# Mutating a nanobody against a bacterial cupin

The target is a bacterial cupin type-2 domain-containing protein.

Target sequence, possibly a single domain: MLVRSFDPGALFPAHEGTILAQGVFSAEEIGAPFGCAFGVLKPGMAQKPERVPVAKLYYVRYGEATLRIEDEERVIREGDVVFIPANAWHTVRNHADRDFSTFALWWTPQGGEP

Starting nanobody, numbered sequentially along the chain: QVQLVESGGGLVQAGDSLRLACAASGITISDFDLGWFRQAPGKEREYIARITRKGGNAYYADSVKGRYTISRDNAKNTAYLQMNSLKPEDTANYYCAAVRISEYDASGGFLSYWGQGTQVTVSS

In silico complex, binder last:
């Protein structure tokens, strides 16, 4: 049985230090076609805008933030589940005065480059 | 099997220096970002230093900036933390970590490995 929990002491700076992340399971470790991690974005911080060849799914664990995907923008908040298509330009900015946190999954879509 | 083994801890006096080493096996550290963390009794683990796999740029927490230096020796597959001008407040269990964040590559991997720690005790 494999169980791993969010641990603030295991957060490591990611995305050039703009987001803190904790790996949960590697794809190899569980034989999965996806990676997963917890993420924390401090107040006023923004994830570097990017376009990547993986699709993403975020579950918002707590807090709220402004998500932009291409030309669409909306606030996402605790309890939301978000899908970001592969190769879509996206960013998240913590507009609030408290931490924003997700559990994230990402994978190469069928027919995508490994 | 991946292992990170910290060494070089011990009991020292305030003002002394120590050099911690983190010997890796089962991975090639040049593929990883390397970090040092510490945990004092009754406190949360504190992230204190990082060096990227590209080299050149290191991050230090304000509590240790100017006193600690992180480095790596890729040929020996070993990370180091040079700790100078030690204070009693630096007393903690020190952990190294190797992290490869590939959440944006086609593999979708996030690899993290942790050592078991080495104790540093600084007496006044």

All structures and binding effects here come from computation, not measurement.

## Step 1: R50E and G109R

Binder R50, in CDR2, rests against target F12, while binder G109, in CDR3, grazes target W106. Reversing the first charge and adding an arginine is predicted to impair binding. The variant has no reliable pose, and neither mutation can be singled out. The starting design remains the incumbent, the best so far.

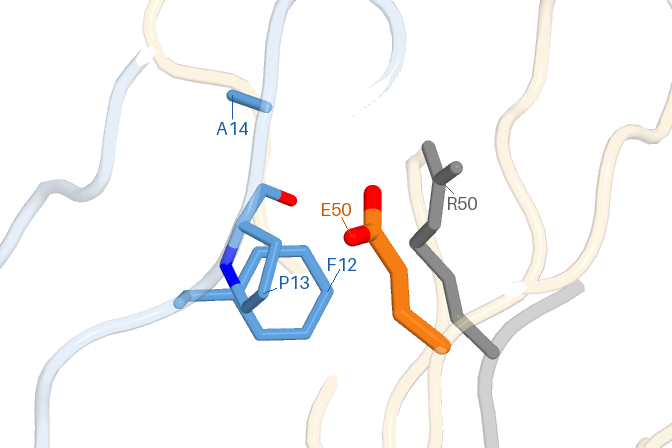
R50E is shown near target F12, P13 and A14, with the old side chain gray, the new one orange and target residues blue. In every panel, a dashed line is a polar contact in that particular model; a bond that most other predictions lack is treated as absent in the text.

## Step 2: F110L

The ring of binder F110, in CDR3, lies across target A21, Q22, G23, A37 and W106. Leucine here is predicted to impair binding and is not kept. No convincing complex emerges. Leucine is also hydrophobic, so this patch probably prefers the broad, flat face of a ring.

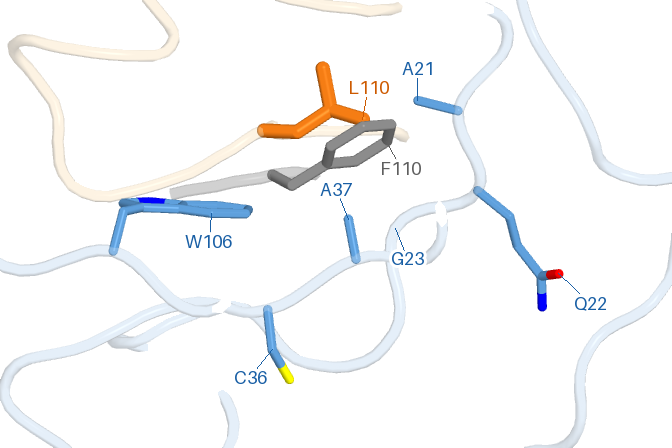
F110L is shown with target A21, Q22, G23, A37 and W106.

## Step 3: S107R and L111T

In CDR3, binder S107 and L111 only brush target A27 and S26, respectively. The pair of mutations is predicted to leave binding about the same, and the incumbent stays. The new residues make the same faint contacts, although binder I101 leaves target A14. Both positions seem peripheral enough to accept different chemistry.

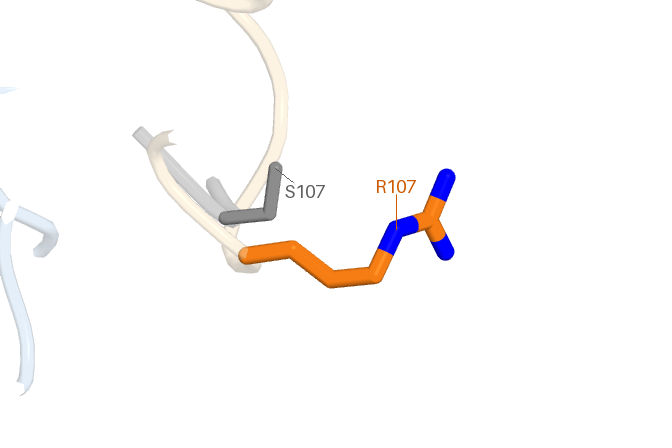
S107R is shown with no target residue close enough to draw.

## Step 4: E103D

Binder E103, in CDR3, is in light contact with target H15, V54 and W106. Aspartate keeps the charge with one less methylene, and is predicted to impair binding. The variant cannot be placed with confidence and is dropped. Such faint contacts do not explain the result.

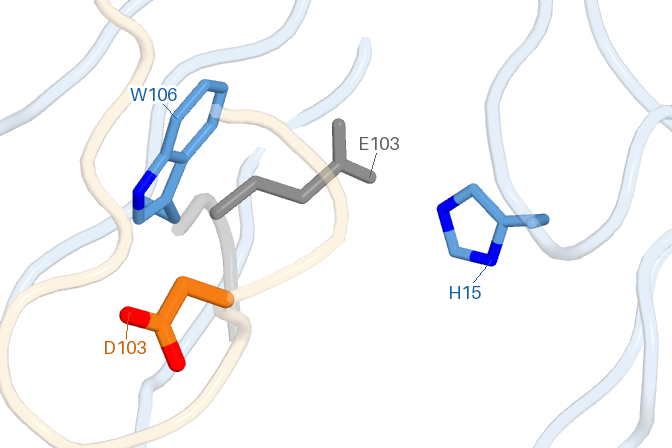
E103D is laid onto the earlier pose beside target H15 and W106.

## Step 5: Y104W and D105G

Binder Y104, in CDR3, hydrogen-bonds to target H15 and packs against target H15, V52 and K56. Its neighbour D105 skims target V54. Together, the mutations are predicted to impair binding, so the incumbent holds. There is no dependable pose to inspect, but the larger ring may fit poorly, or glycine may loosen the loop.

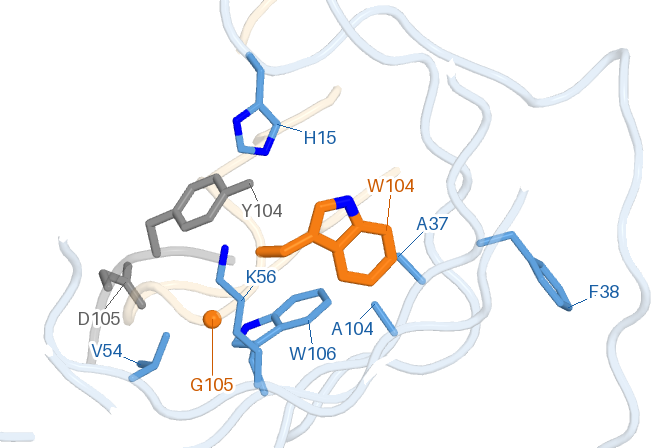
Y104W and D105G are laid onto the earlier pose near target H15, V54, K56 and W106.

## Step 6: Y104D and G108I

A short acid replaces binder Y104, the ring against target H15, V52 and K56. Isoleucine replaces binder G108, whose backbone hydrogen-bonds to target G35 and W106. This combination is predicted to improve binding greatly and becomes the incumbent.

The new residues contact little: D104 grazes target P53 and I108 grazes target A27. Elsewhere, binder F37, E103 and A106 gain packing against target L11, V54 and W106, respectively, while binder I101 leaves target A14. The benefit probably comes from a rearranged CDR3, since isoleucine permits fewer backbone shapes than glycine, but the two mutations' contributions cannot be separated.

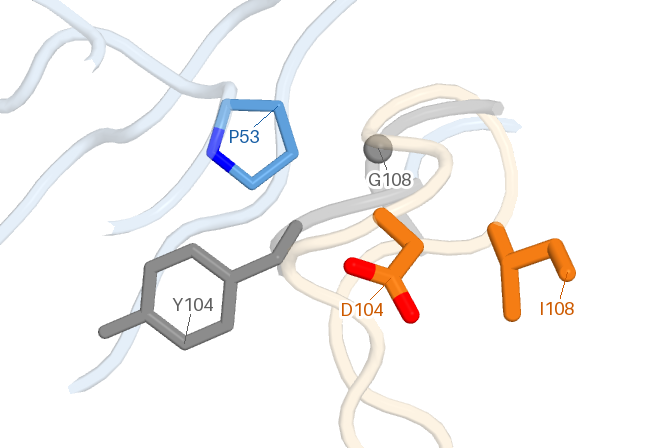
Y104D and G108I are shown with target P53, the old binder laid onto the new pose.

## Step 7: G109I

Binder G109 lies just within reach of target G35 and W106. Isoleucine is predicted to impair binding severely and is discarded. It meets target A21 and G23, and binder I108 reaches target W106, but the pose shifts. Binder I101 and S102 lose their hold on target W106, and binder E103 leaves target V54. Making room for the side chain apparently costs more than it returns.

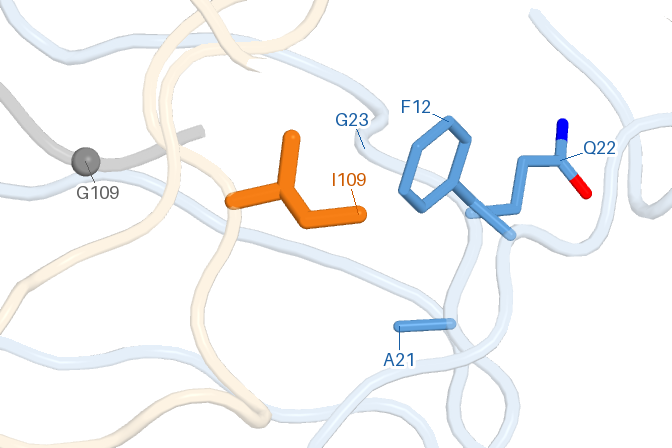
G109I is shown near target F12, A21, Q22 and G23, the old binder laid onto the new pose.

## Step 8: S107N and F110P

Binder S107 brushes target A27 and E28, while binder F110 still covers target A21 to G23, A37 and W106. These mutations are predicted to impair binding sharply and are not carried forward. No reliable pose results. Proline is the likelier cause, since it removes the ring and constrains the backbone, though it is not tested alone.

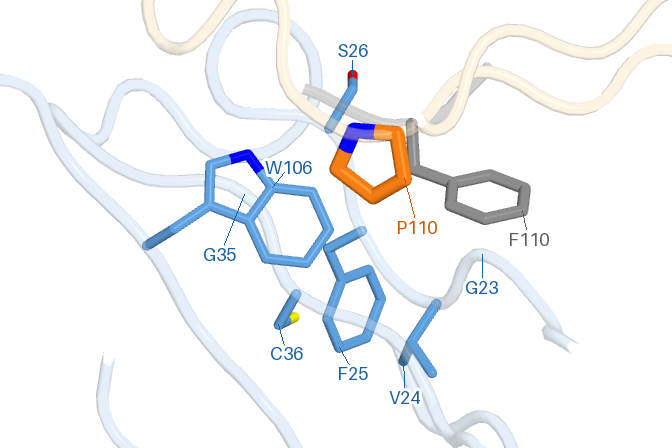
F110P is shown among target G23, V24, F25, G35 and W106.

## Step 9: D33E

Binder D33, in CDR1, sits against target F12. Lengthening this acid is predicted to improve binding, and E33 joins the incumbent. Its partner is still target F12. The extra methylene may fit the ring more comfortably, but the contacts show no clear reason for the gain.

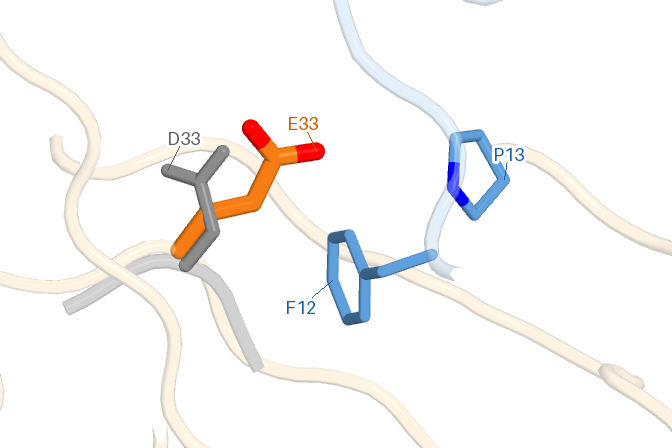
D33E is shown beside target F12 and P13.

## Step 10: A106Q and F110G

Binder A106 nestles against target W106 and W107, and binder F110 spans its patch around target G23. Enlarging the first and stripping the second is predicted to impair binding greatly, leaving the incumbent in place.

Binder Q106 hydrogen-bonds to the backbone of target T108, and binder G110 forms backbone hydrogen bonds with target V24 and F25. Binder R50 and I101 also gain contacts, but binder R45 loses its bond to target G9, and binder E103 leaves target V52 and V54. The new polar contacts seem a poor substitute for the lost packing.

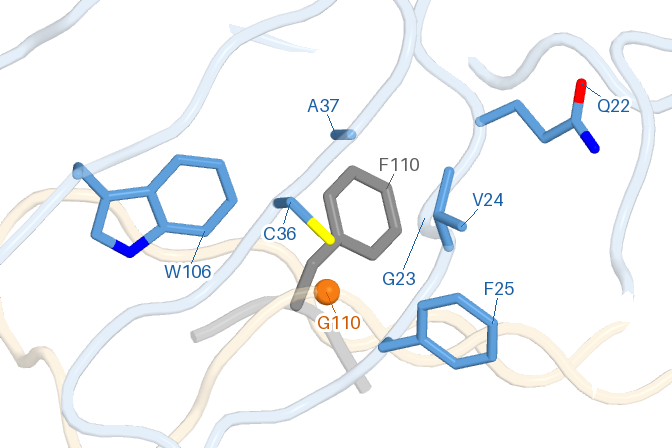
F110G is shown with target Q22 to F25, A37 and W106.

## Step 11: G35Y and V99W

Binder G35, in CDR1, barely reaches target F12, while binder V99, in CDR3, packs against it. Two aromatic replacements are predicted to impair binding heavily, and neither is kept. The variant finds no trustworthy pose. Several binder residues already surround target F12, so crowding is plausible.

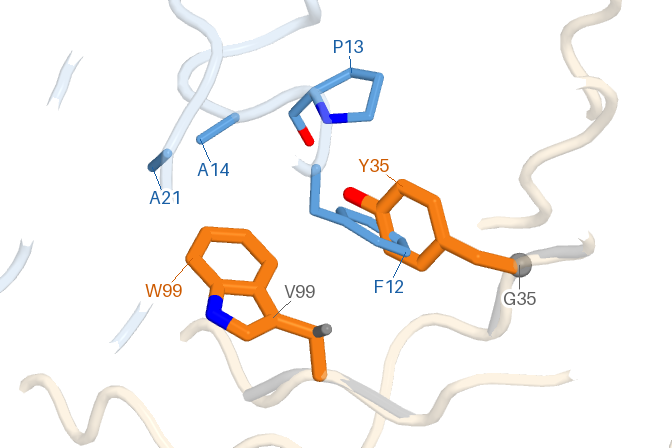
V99W and G35Y are laid onto the earlier pose near target F12, P13, A14 and A21.

## Step 12: E33W and S107Q

Binder E33 leans on target F12, and binder S107 skims target A27. The pair is predicted to impair binding strongly, so the incumbent stands. With the pose uncertain, one possible reading is that tryptophan is too bulky beside target F12, though the glutamine may contribute.

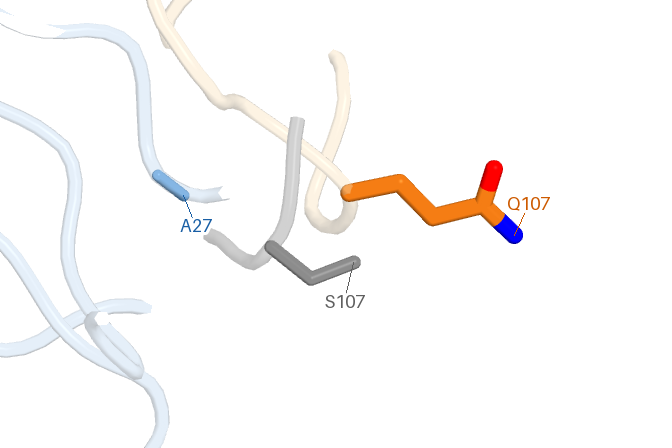
S107Q is laid onto the earlier pose beside target A27.

## Step 13: E103Y and L111T

Binder E103 packs against target V52, V54 and W106 and forms a salt bridge with target K56, but lies near the like charge of target E50. Binder L111 grazes target S26. The two mutations are predicted to improve binding, and both enter the incumbent.

Binder Y103 keeps those packing partners, adds packing against target K56, and hydrogen-bonds to target E50 and K56. Binder D105 gains target T108 and binder I108 gains target F34 and W106, while binder A106 leaves target W106 and W107. Tyrosine probably helps by replacing charge repulsion with a hydrogen bond. It is not isolated, but binder T111 still only grazes target S26 and was part of the neutral pair in step 3.

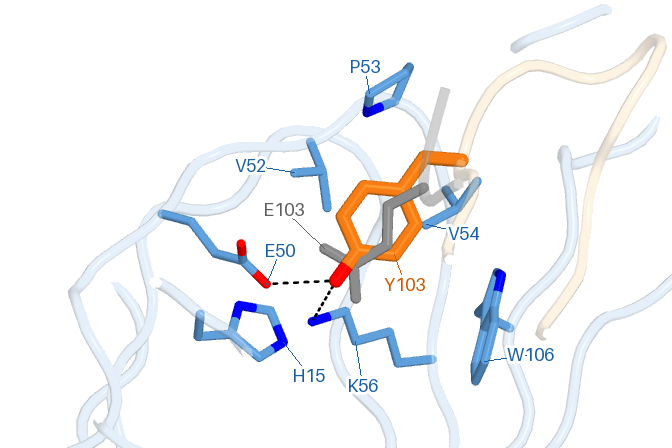
E103Y is shown among target E50, V52, V54, K56 and W106.

## Step 14: Y103F and I108V

Binder Y103 gives up the hydroxyl available to target E50 and K56. Binder I108, now against target F34, W106 and W107, is shortened by one carbon. These trims are predicted to impair binding greatly and are rejected.

Binder F103 contacts target H15 and W106 without the hydrogen bonds, and binder V108 has no stable partner. Binder E44 and D105 also lose their packing against target P8 and T108, respectively. Either trim could unseat the loop.

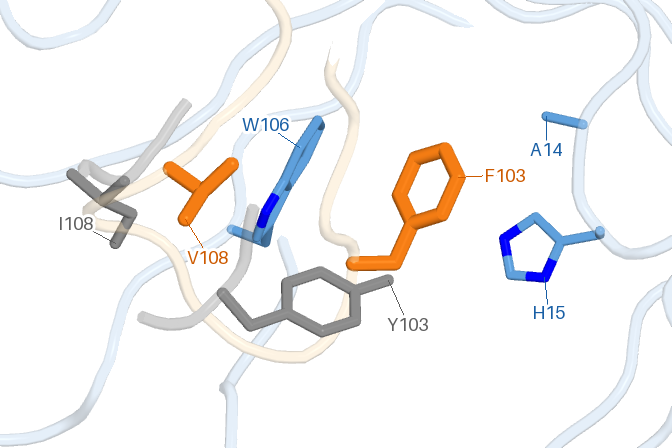
Y103F and I108V are shown near target A14, H15 and W106, the old binder laid onto the new pose.

## Step 15: I101G

Binder I101, in CDR3, presses against target W106. Removing its side chain is predicted to impair binding severely, and the incumbent is unchanged. No credible pose remains. Glycine likely sacrifices both hydrophobic contact and support for the loop's shape.

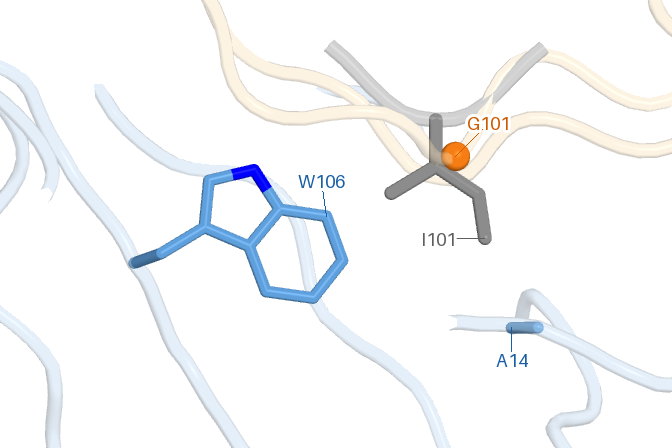
I101G is shown beside target A14 and W106.

## Step 16: Y103F and I108Y

Binder Y103, hydrogen-bonded to target E50 and K56, again loses its hydroxyl. Tyrosine replaces binder I108 against target F34, W106 and W107. The combination is predicted to impair binding by a wide margin and is set aside.

Binder Y108 takes over the site at target V52, V54, K56 and W106, hydrogen-bonding to K56, while binder F103 rests on target H15. Binder E44, S102 and D105 lose contacts. Filling this site from another position appears to distort CDR3.

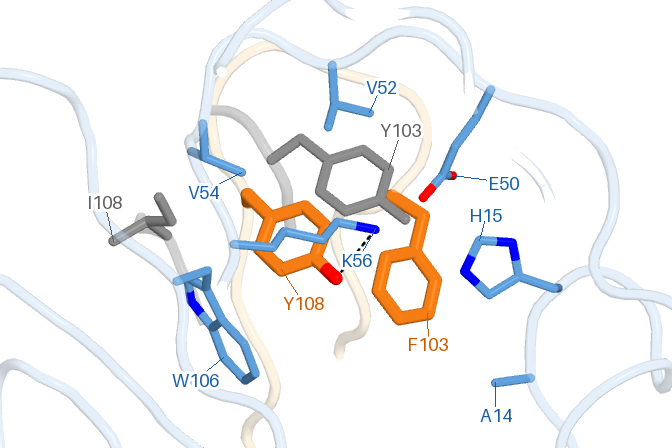
I108Y and Y103F are shown near target H15, V52, V54, K56 and W106, the old binder laid onto the new pose.

## Step 17: L34M and I108Y

Binder L34, in CDR1, has only glancing contact with target F12, while binder I108 lies against target F34, W106 and W107. Mutating both is predicted to impair binding greatly, so neither change is retained.

Binder M34 remains marginal, and binder Y108 merely brushes target W106. The pose shifts, and binder E44, R45 and Y103 lose interactions with target P8, G9 and E50, respectively. Together with step 16, this suggests that tyrosine fits position 108 poorly, although it is never tested alone.

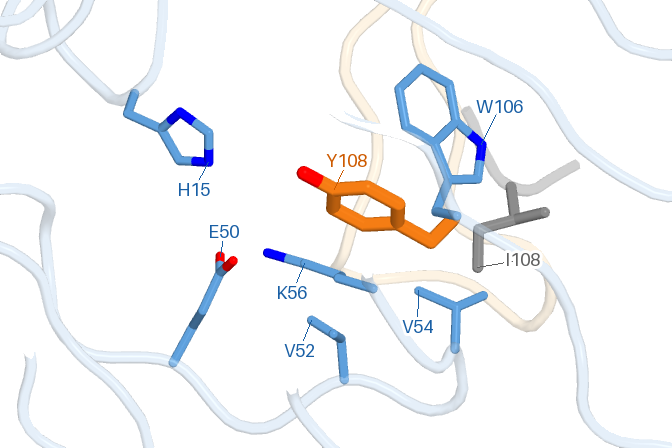
I108Y is shown near target E50, V52, V54, K56 and W106, the old binder laid onto the new pose.

## The final incumbent

The best design, from step 13, carries D33E, E103Y, Y104D, G108I and L111T. It is predicted to bind far better than the start, with a confidently modelled interface.

Final sequence: QVQLVESGGGLVQAGDSLRLACAASGITISDFELGWFRQAPGKEREYIARITRKGGNAYYADSVKGRYTISRDNAKNTAYLQMNSLKPEDTANYYCAAVRISYDDASIGFTSYWGQGTQVTVSS

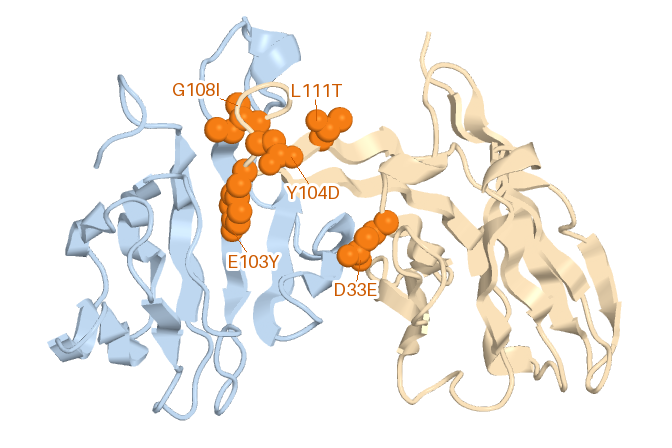
The final complex is shown with the target pale blue, the binder pale orange and the mutated side chains as orange spheres.

## What this target wants

The predictions favor a CDR3 that gathers hydrophobic side chains around target W106. These are isoleucine at binder positions 101 and 108, phenylalanine at 110 to cover target A21 to G23, and tyrosine at 103 to pack against target V52 and V54 while hydrogen-bonding to target E50 and K56. Binder D104, introduced with I108, and G109 may help the loop take this shape.

Around target F12 and P13, they favor glutamate over aspartate at binder position 33, alongside the original F37, Y47, R50 and V99. Binder framework residues E44, R45 and W114 hold target P8 to A10.

The predictions argue against adding large aromatics near target F12, removing the ring at binder position 110, or placing glycine at 101 or bulk at 109. Variants with valine or tyrosine at 108, or phenylalanine at 103, also fare badly, though always in pairs of mutations. A new contact is unlikely to help if it pulls the established packing apart.